Shaping a helical minibinder for a RimJ/RimL family acetyltransferase

The target is a bacterial N-acetyltransferase of the RimJ/RimL family, and the binder is a three-helix protein of 86 residues.

Target sequence: MRRSREEADELLDRNRGIIDETGLGLYALELKTTEEAIGFCGLTRTDLEPHLPDGTVEIGWRLAERFWGQGHVTEAAKALLIHAFDTLGLDEVVSFAVTTNVRSTSVMRRIGMRHDPVRDFNHPRVPDSHLALKRHVLYSISRSEWQALASRNS

Starting binder: MSKEAKKKEKYDKIKAEFKDDFVEYAKLAREYRKSENKEEVREKRREVFDRASKKFNKLSKKYSSSEIIAVLIDLTDEVLNKEEKQ

The two are predicted to dock like this:
Amino acid sequence: MRRSREEADELLDRNRGIIDETGLGLYALELKTTEEAIGFCGLTRTDLEPHLPDGTVEIGWRLAERFWGQGHVTEAAKALLIHAFDTLGLDEVVSFAVTTNVRSTSVMRRIGMRHDPVRDFNHPRVPDSHLALKRHVLYSISRSEWQALASRNS
Amino acid sequence: MSKEAKKKEKYDKIKAEFKDDFVEYAKLAREYRKSENKEEVREKRREVFDRASKKFNKLSKKYSSSEIIAVLIDLTDEVLNKEEKQ
């Protein structure tokens, strides 16, 4: 979809984010019509050995609550995957959330990521006093998987 | 100093570096909706992000990027979600 890619390119502006020199970090999410701030979406190098090789890139987001459930994250996350694979040349992007965060895992599935249960993990930076928040499910998408999805008429 | 106290000190230091930037961004986003000079407000937002990005690059040499981003995600909640209840 040519219009969809053009819309994705318009969402990502290095001047509207907290971005390092390699293009990773948080991009601000703003409504096109009002430029109202709705949240952030970004790409981050992880430091979660031995759970993931250091430097594995994750995609994540956080929206103001009143904008939840309106498709904004899915649109932004697709734009970031285009950026990750086409511009940054990454081989794989992962995402992870606590097992109960169905809003986030639904987005992961909608953007074409697949659950990889072998790589589920107990997040080391969540305190043991919060055991219900420690277990994370991991989703991933490779460049080849993304390219296969992008070649379909969807 | 315990491991928990060291983690909190790091968290608080990172948060202190970015809190004013996030507060300013939220304020500018609110002003944008009502501004007669939207380009001026947009330029001020650019300046906030440029400043924050320079801090992010500098701090990424001392802390992992994921540690910094986790704090920025918390700041997003504090600033954008709480401001809308105002």

The site is mostly strands and their connecting loops. It has a hydrophobic patch, including target Ile18, Leu26 and Phe40, bordered by acidic residues (Glu30, Glu35, Glu36, Asp47) and basic ones (Arg16, Arg62, Arg66). All structures and binding effects here are computed, not measured. Each mutant is compared with the parent sequence, meaning the best design up to that point, and every substitution is in the binder.

1. Arg45→Met changes a helix 2 residue that forms salt bridges with target Glu30 and Glu35 and hydrogen bonds to the Glu35 backbone. In the prediction, it appears to impair binding severely. The mutant has no reliable bound structure. Methionine keeps much of the length but none of the charge, so the likely problem is that the two glutamates lose a partner and nothing takes its place.

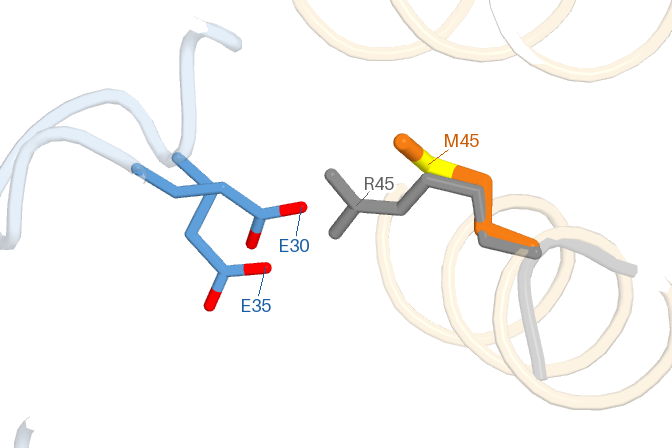
Arg45→Met overlaid on the parent pose near target Glu30 and Glu35, with the old side chain in gray, the new one in orange and target residues in blue. The close-ups each come from a single predicted structure, whose polar contacts are dashed; the text follows the consensus of the predictions, so the two can differ.

2. Phe22→Gln replaces a helix 1 ring that rests on target Ile18 and Phe40. This mutant is classed as strongly affinity-reducing in the prediction, and its position on the target is uncertain. A polar amide is probably a poor cover for two hydrophobic side chains.

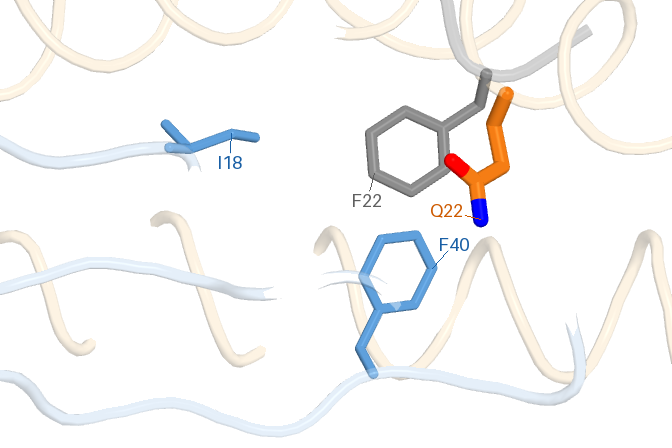
Phe22→Gln beside target Ile18 and Phe40.

3. Ser53→His comes with Leu72→Val. The serine hydrogen bonds to the backbone of target Gly17 and Ile19, while the leucine lies against Ile18 and Leu26. The pair is predicted to weaken binding greatly, and no dependable pose emerges. Histidine may be too bulky so near the target backbone, and valine too short to reach the patch, but either could be responsible.

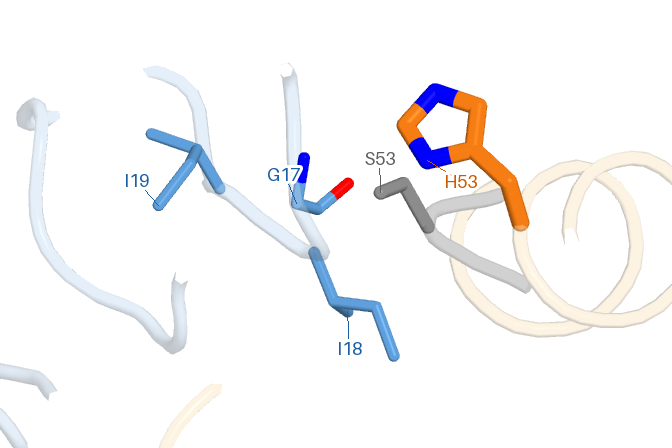
Ser53→His with target Gly17, Ile18 and Ile19.

4. Lys7→Glu and Ser64→Glu add two acids. Lys7 has no consistent target contact, whereas Ser64, in the loop before helix 3, touches and hydrogen bonds to target Asp47. Applied to this binder, they are expected to yield a much looser complex. The binding mode is unresolved. Repulsion between Glu64 and Asp47 is my first guess, though neither substitution is tested alone.

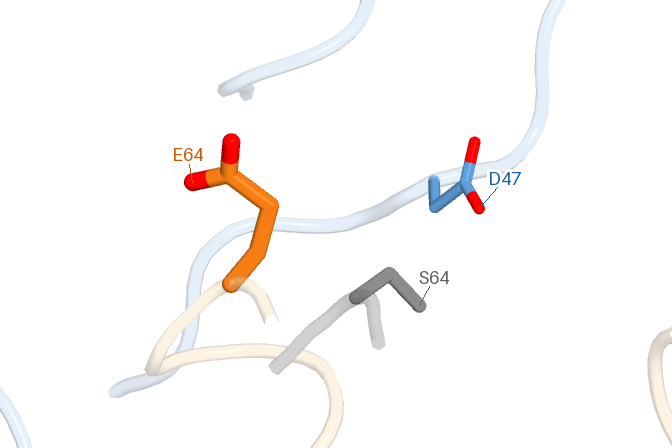
Ser64→Glu next to target Asp47.

5. Phe18→Trp and Ala52→Ser both lie near target Ile18, which the phenylalanine grazes and the alanine packs against. Together they appear to impair predicted binding badly, with no trustworthy placement of the binder. The larger ring could crowd this spot, or the hydroxyl could be unwelcome against an aliphatic side chain.

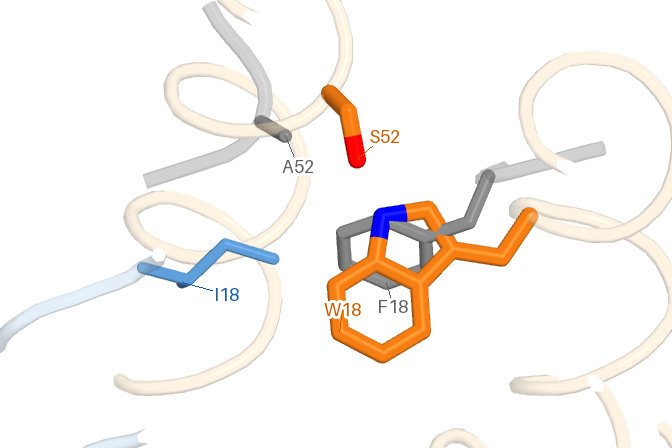
Phe18→Trp and Ala52→Ser around target Ile18.

6. Arg33→Lys is paired with Val71→Ala. Arg33 forms a salt bridge with target Glu36 and sits near the like-charged Arg66, while Val71 makes no lasting contact. The computed classification is affinity-reducing, and the pose is uncertain. Lysine keeps the charge but offers less reach and fewer hydrogen bonds, which may matter at Glu36. Alanine might also affect the binder's own packing.

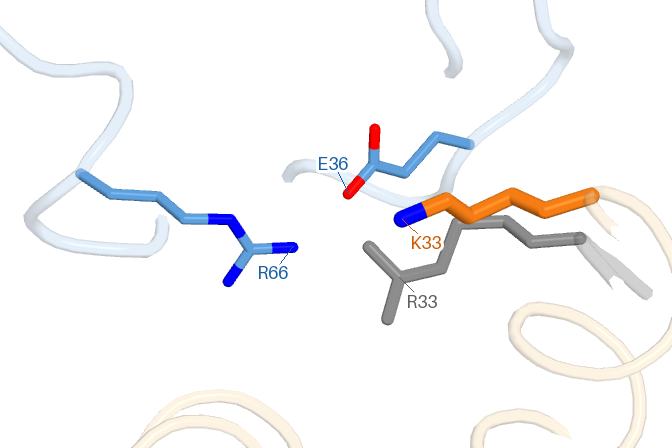
Arg33→Lys with target Glu36 and Arg66.

7. Tyr25→Glu and Arg46→Val go in together. The tyrosine lies on target Ala37 and Phe40 and hydrogen bonds to Glu30, and the arginine only brushes Asn15. The combination weakens modelled binding sharply and gives no credible complex. Trading an aromatic ring for an acid beside Phe40 and Glu30 looks costly, although valine's low helix propensity could contribute.

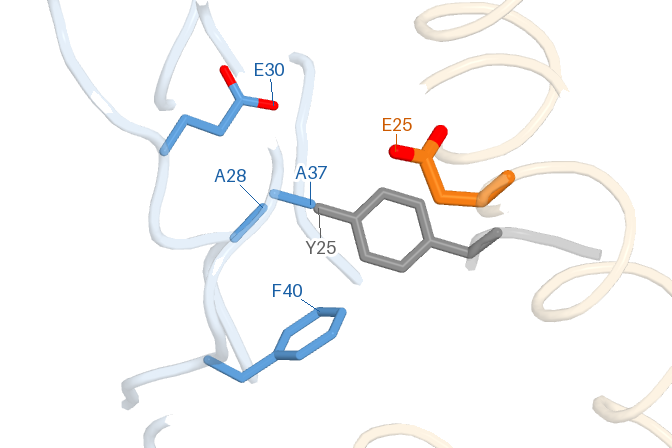
Tyr25→Glu among target Ala28, Glu30, Ala37 and Phe40.

8. Tyr32→Arg and Arg45→Glu alter neighboring contacts. Tyr32 touches target Thr34 and Glu35 and hydrogen bonds to the latter, while Arg45 pairs with Glu30 and Glu35. In this binder, they yield a tighter predicted complex and become part of the parent sequence. Arg32 now makes the Glu30 salt bridge and the Glu35 backbone hydrogen bond, despite the nearby positive charge of target Arg16. Glu45 only grazes Arg16, and binder Tyr25 loses its hydrogen bond to Glu30. Arg32 seems to inherit much of Arg45's job, which would explain why removing that arginine is tolerated here but not in mutant 1. The gain belongs to the pair.

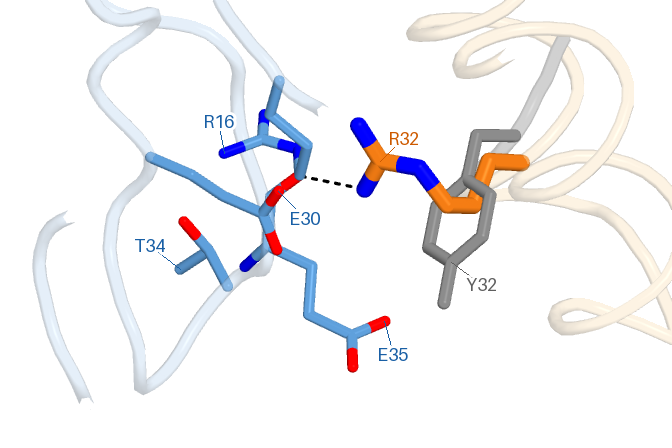
Tyr32→Arg with target Arg16, Glu30, Thr34 and Glu35.

9. Arg33→Lys is now made alone, where the arginine packs against target Glu36 and forms a salt bridge with it. It appears to impair binding severely in the prediction, leaving no well-defined pose. On this parent, then, positive charge alone is not enough. Arginine's length and broad guanidinium group probably suit this loop better.

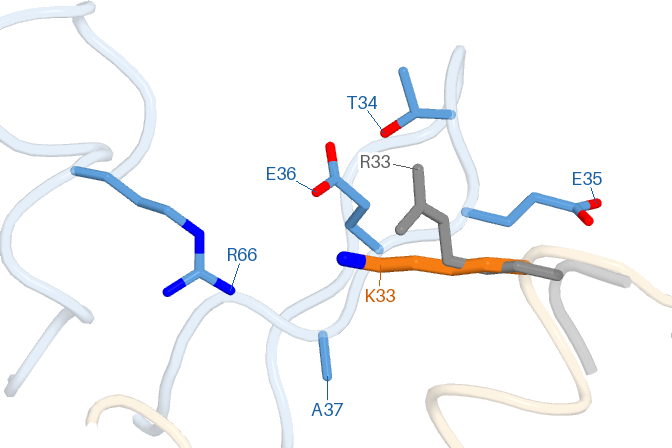
Arg33→Lys overlaid on the parent pose by target Thr34, Glu35, Glu36, Ala37 and Arg66.

10. Asp50→Glu lengthens a helix 2 side chain that has no regular contact with the target. The mutant is classed as affinity-enhancing in the prediction, and Glu50 is carried forward. It makes no regular contact either, and binder Arg42 loses a salt bridge to target Glu35, so the contacts do not explain the gain. Glutamate's greater helix propensity is one possibility.

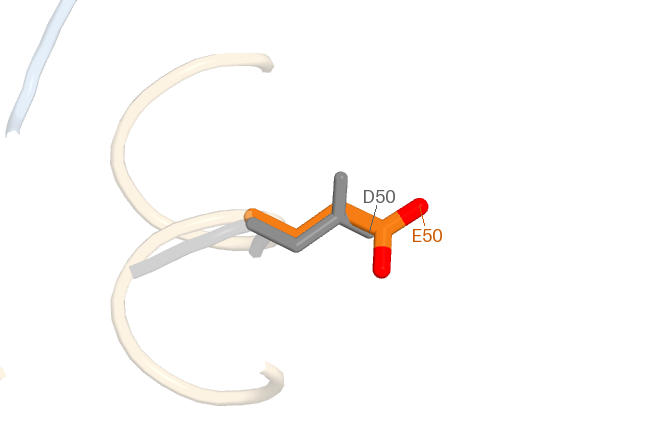
Asp50→Glu, with no target residue close enough to draw.

11. Glu67→Lys and Asp77→Tyr both change helix 3. Glu67 is near the like-charged target Asp47, and Asp77 lies against Arg62 in a salt bridge. The pair is predicted to weaken binding. Lys67 does form a salt bridge with Asp47, and Tyr77 packs against Arg62 and Trp68, but the charge pairing with Arg62 is gone. That loss may outweigh both new interactions, though the two substitutions are not separated.

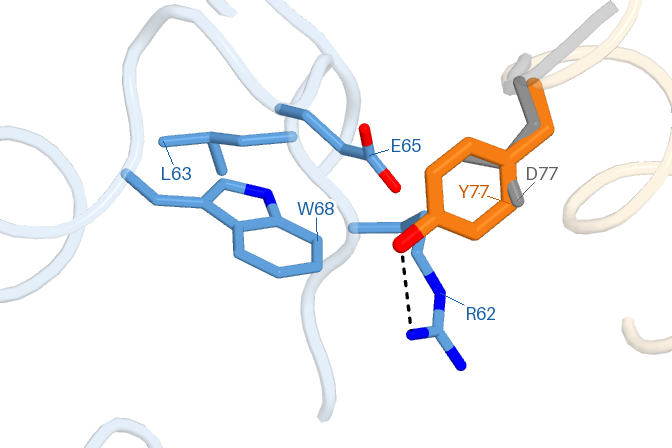
Asp77→Tyr with target Arg62, Leu63, Glu65 and Trp68.

12. Phe18→Trp is combined with Asn57→Tyr. Phe18 lightly touches target Ile18, while Asn57 rests on Asp20 and hydrogen bonds to the Glu21 backbone. Applied to this parent, they give a far looser predicted binder with no reliable docking position. Both mutants carrying Trp18 fare badly, which makes it a suspect, but a rigid ring at 57 may also fit poorly against this polar edge.

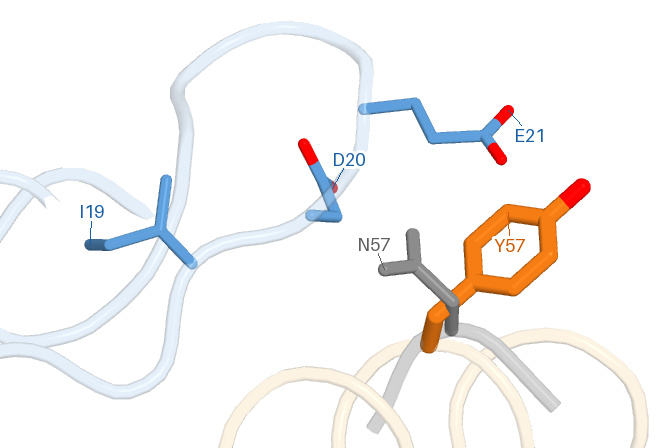
Asn57→Tyr overlaid on the parent pose near target Ile19, Asp20 and Glu21.

13. Phe22→Trp enlarges the ring that sits on target Ile18 and Phe40. It appears to impair modelled binding greatly. Trp22 keeps only the Phe40 contact, and helix 2 suffers too: binder Phe49 loses target Asn15, Ser53 loses its hydrogen bond to the Ile19 backbone, and Phe56 no longer packs against Ile19. The bigger ring probably nudges that helix away from the strand.

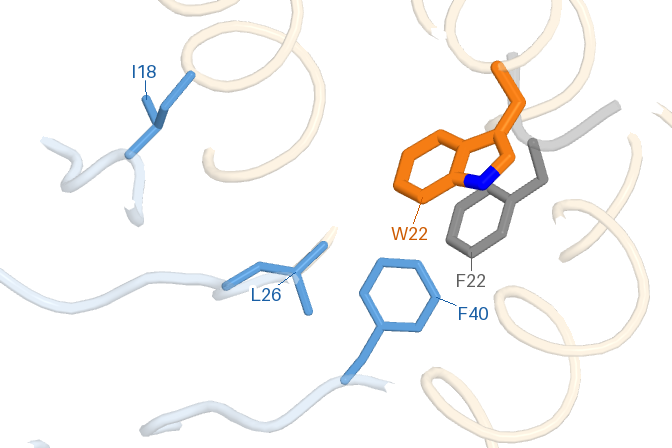
Phe22→Trp with target Ile18, Leu26 and Phe40.

14. Tyr25→Asn shrinks a side chain that, in this parent, covers target Ala28, Ala37 and Phe40. Its predicted classification is strongly affinity-reducing. Asn25 holds no steady contact, binder Phe49 and Thr76 lose their packing with target Asn15 and Arg62, and binder Arg32 ends up near target Arg16. Binder Glu67 moves away from the like-charged Asp47, without evident benefit. Since Tyr25 had already lost its Glu30 hydrogen bond, the ring's packing is probably what counts.

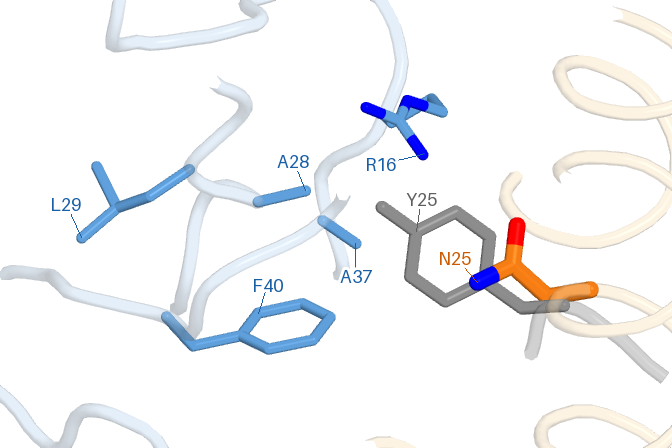
Tyr25→Asn among target Arg16, Ala28, Leu29, Ala37 and Phe40.

15. Lys7→Arg accompanies Phe22→Trp. Lys7 just reaches target Arg125 in this parent, and Phe22 lies on Ile18 and Phe40. The two weaken predicted binding by a wide margin. Arg7 only skims Arg125 and Pro127. Trp22 touches both Ile18 and Phe40 this time, yet the same three helix 2 contacts vanish as in mutant 13. That points to disturbance of helix 2 as the problem with tryptophan, more than any loss of its own contacts.

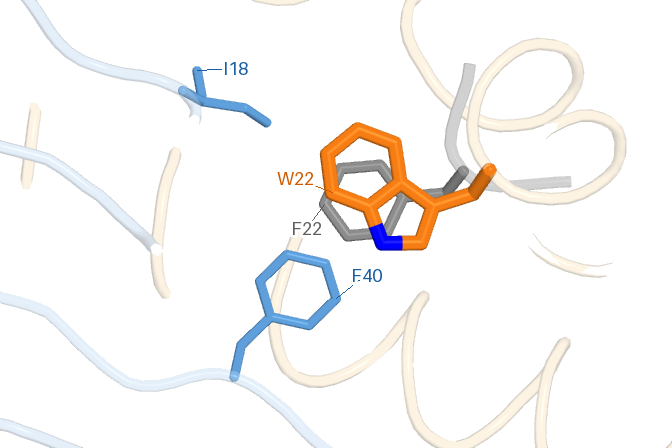
Phe22→Trp against target Ile18 and Phe40.

16. Lys27→Arg and Ile73→Met are made together. Lys27 has no stable target contact, and Ile73 packs against target Leu26 and Arg62. On this parent, they are expected to yield a tighter binder, and both are kept. Met73 retains those contacts, reaches Trp61 and hydrogen bonds to Arg62 through its backbone, while binder Asp74 gains a salt bridge to Arg62. Arg27 still does not engage the target. The longer, unbranched methionine plausibly lets helix 3 settle closer, although it is not tested alone.

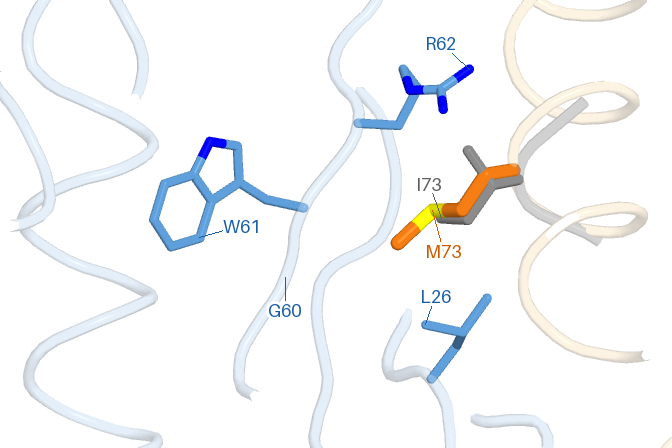
Ile73→Met with target Leu26, Gly60, Trp61 and Arg62.

17. Met73→Ser and Thr76→Asp change adjacent turns of helix 3. Met73 contacts target Leu26, Trp61 and Arg62, and Thr76 lies against Gly39, Phe40 and Arg62. The pair appears to impair computed binding severely, and the binder adopts a different pose. Ser73 hardly reaches Arg62, while Asp76 touches Leu63 and forms a salt bridge with Arg66. A short polar residue and an acid probably cannot hold the helix on the hydrophobic patch, and the new salt bridge does not compensate.

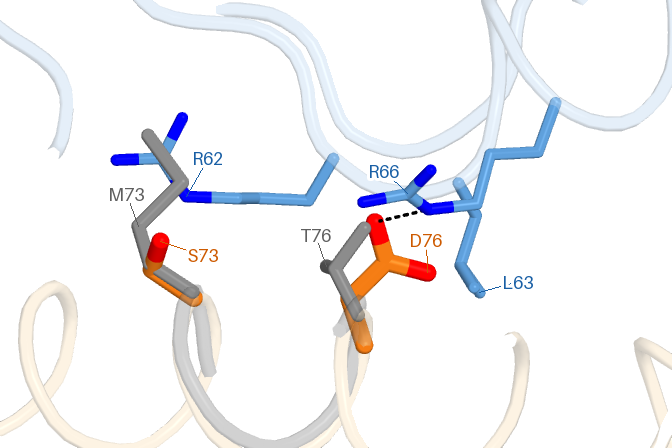
Thr76→Asp and Met73→Ser near target Arg62, Leu63 and Arg66, with the parent binder overlaid on the mutant's pose.

18. Asn57→Arg comes with Ser66→Asn. Asn57 touches target Asp20 and Glu21 and hydrogen bonds to the Glu21 backbone, while Ser66 hydrogen bonds to Arg125. The mutant is classed as roughly affinity-neutral in the prediction, so the parent sequence stays. Arg57 keeps the packing but bonds to the Ile19 backbone instead, and Asn66 keeps the Arg125 bond and adds contact with Thr46. Binder Tyr25 and Thr76 lose target Ala28 and Gly39, respectively. Small gains and losses seem to cancel.

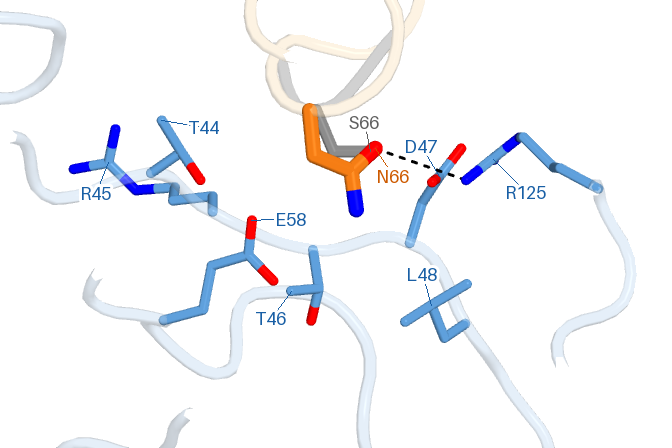
Ser66→Asn with target Thr44, Arg45, Thr46, Asp47, Leu48, Glu58 and Arg125.

19. Ala52→Leu and Ile69→Met lengthen two hydrophobic side chains. Ala52 sits on target Ile18, and Ile69 on Leu26 and Thr44. Together they weaken predicted binding greatly, and no convincing pose remains. Leucine may overfill the space by Ile18, or methionine may lack the compact shape needed at 69. Both replacements for Ala52 are larger and both occur in poor mutants, but neither is isolated.

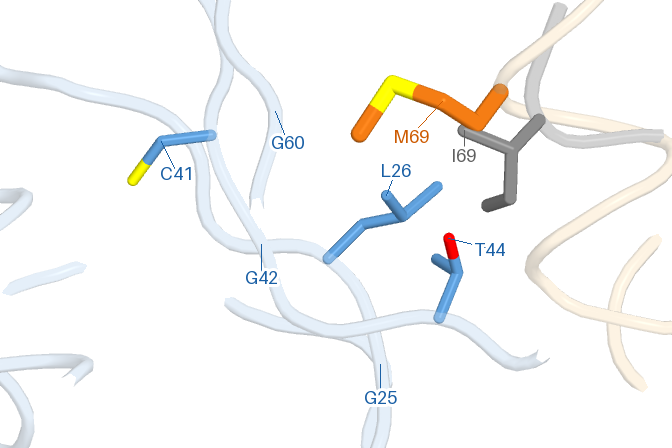
Ile69→Met among target Gly25, Leu26, Cys41, Gly42, Thr44 and Gly60.

The best design overall is mutant 16, which carries Lys27→Arg, Tyr32→Arg, Arg45→Glu, Asp50→Glu and Ile73→Met. It is predicted to bind far better than the starting sequence, and its interface is modelled with confidence.

Final binder: MSKEAKKKEKYDKIKAEFKDDFVEYARLARERRKSENKEEVREKEREVFERASKKFNKLSKKYSSSEIIAVLMDLTDEVLNKEEKQ

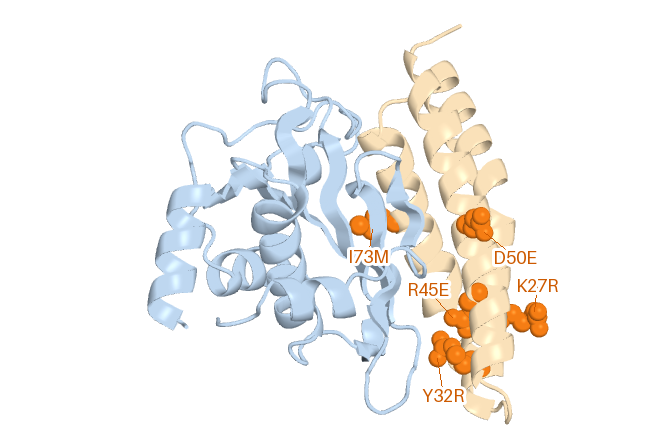
The final complex, with the target in pale blue, the binder in pale orange and side chains that differ from the start as orange spheres.

The predictions favor a closely fitted hydrophobic center over target Ile18, Leu26 and Phe40. The clearest preferences are binder Phe22, where both glutamine and tryptophan fare badly, and Tyr25, which seems to need its ring. Phe49 and Phe56 also cover this surface, though neither is varied. Paired substitutions suggest, less firmly, keeping Phe18, Ile69 and Leu72, small residues at 52 and 53, and an uncharged Thr76, with methionine at 73 to reach target Trp61.

Around that center, the predictions favor complementary charges. The target's acidic stretch from Glu30 to Glu36 is met by binder Arg32 and Arg33, supported by Lys38 and Arg42, with Glu45 favored only in combination with Arg32. Target Arg62 pairs with binder Asp74 and Asp77. Polar rim positions 57 and 66 seem to allow some variation, and Glu50 helps for reasons the contacts do not show. The things to avoid are extra bulk or polarity in the center, lysine at 33, removing Arg45 without another partner for the target's glutamates, and probably an acid at 64 facing target Asp47.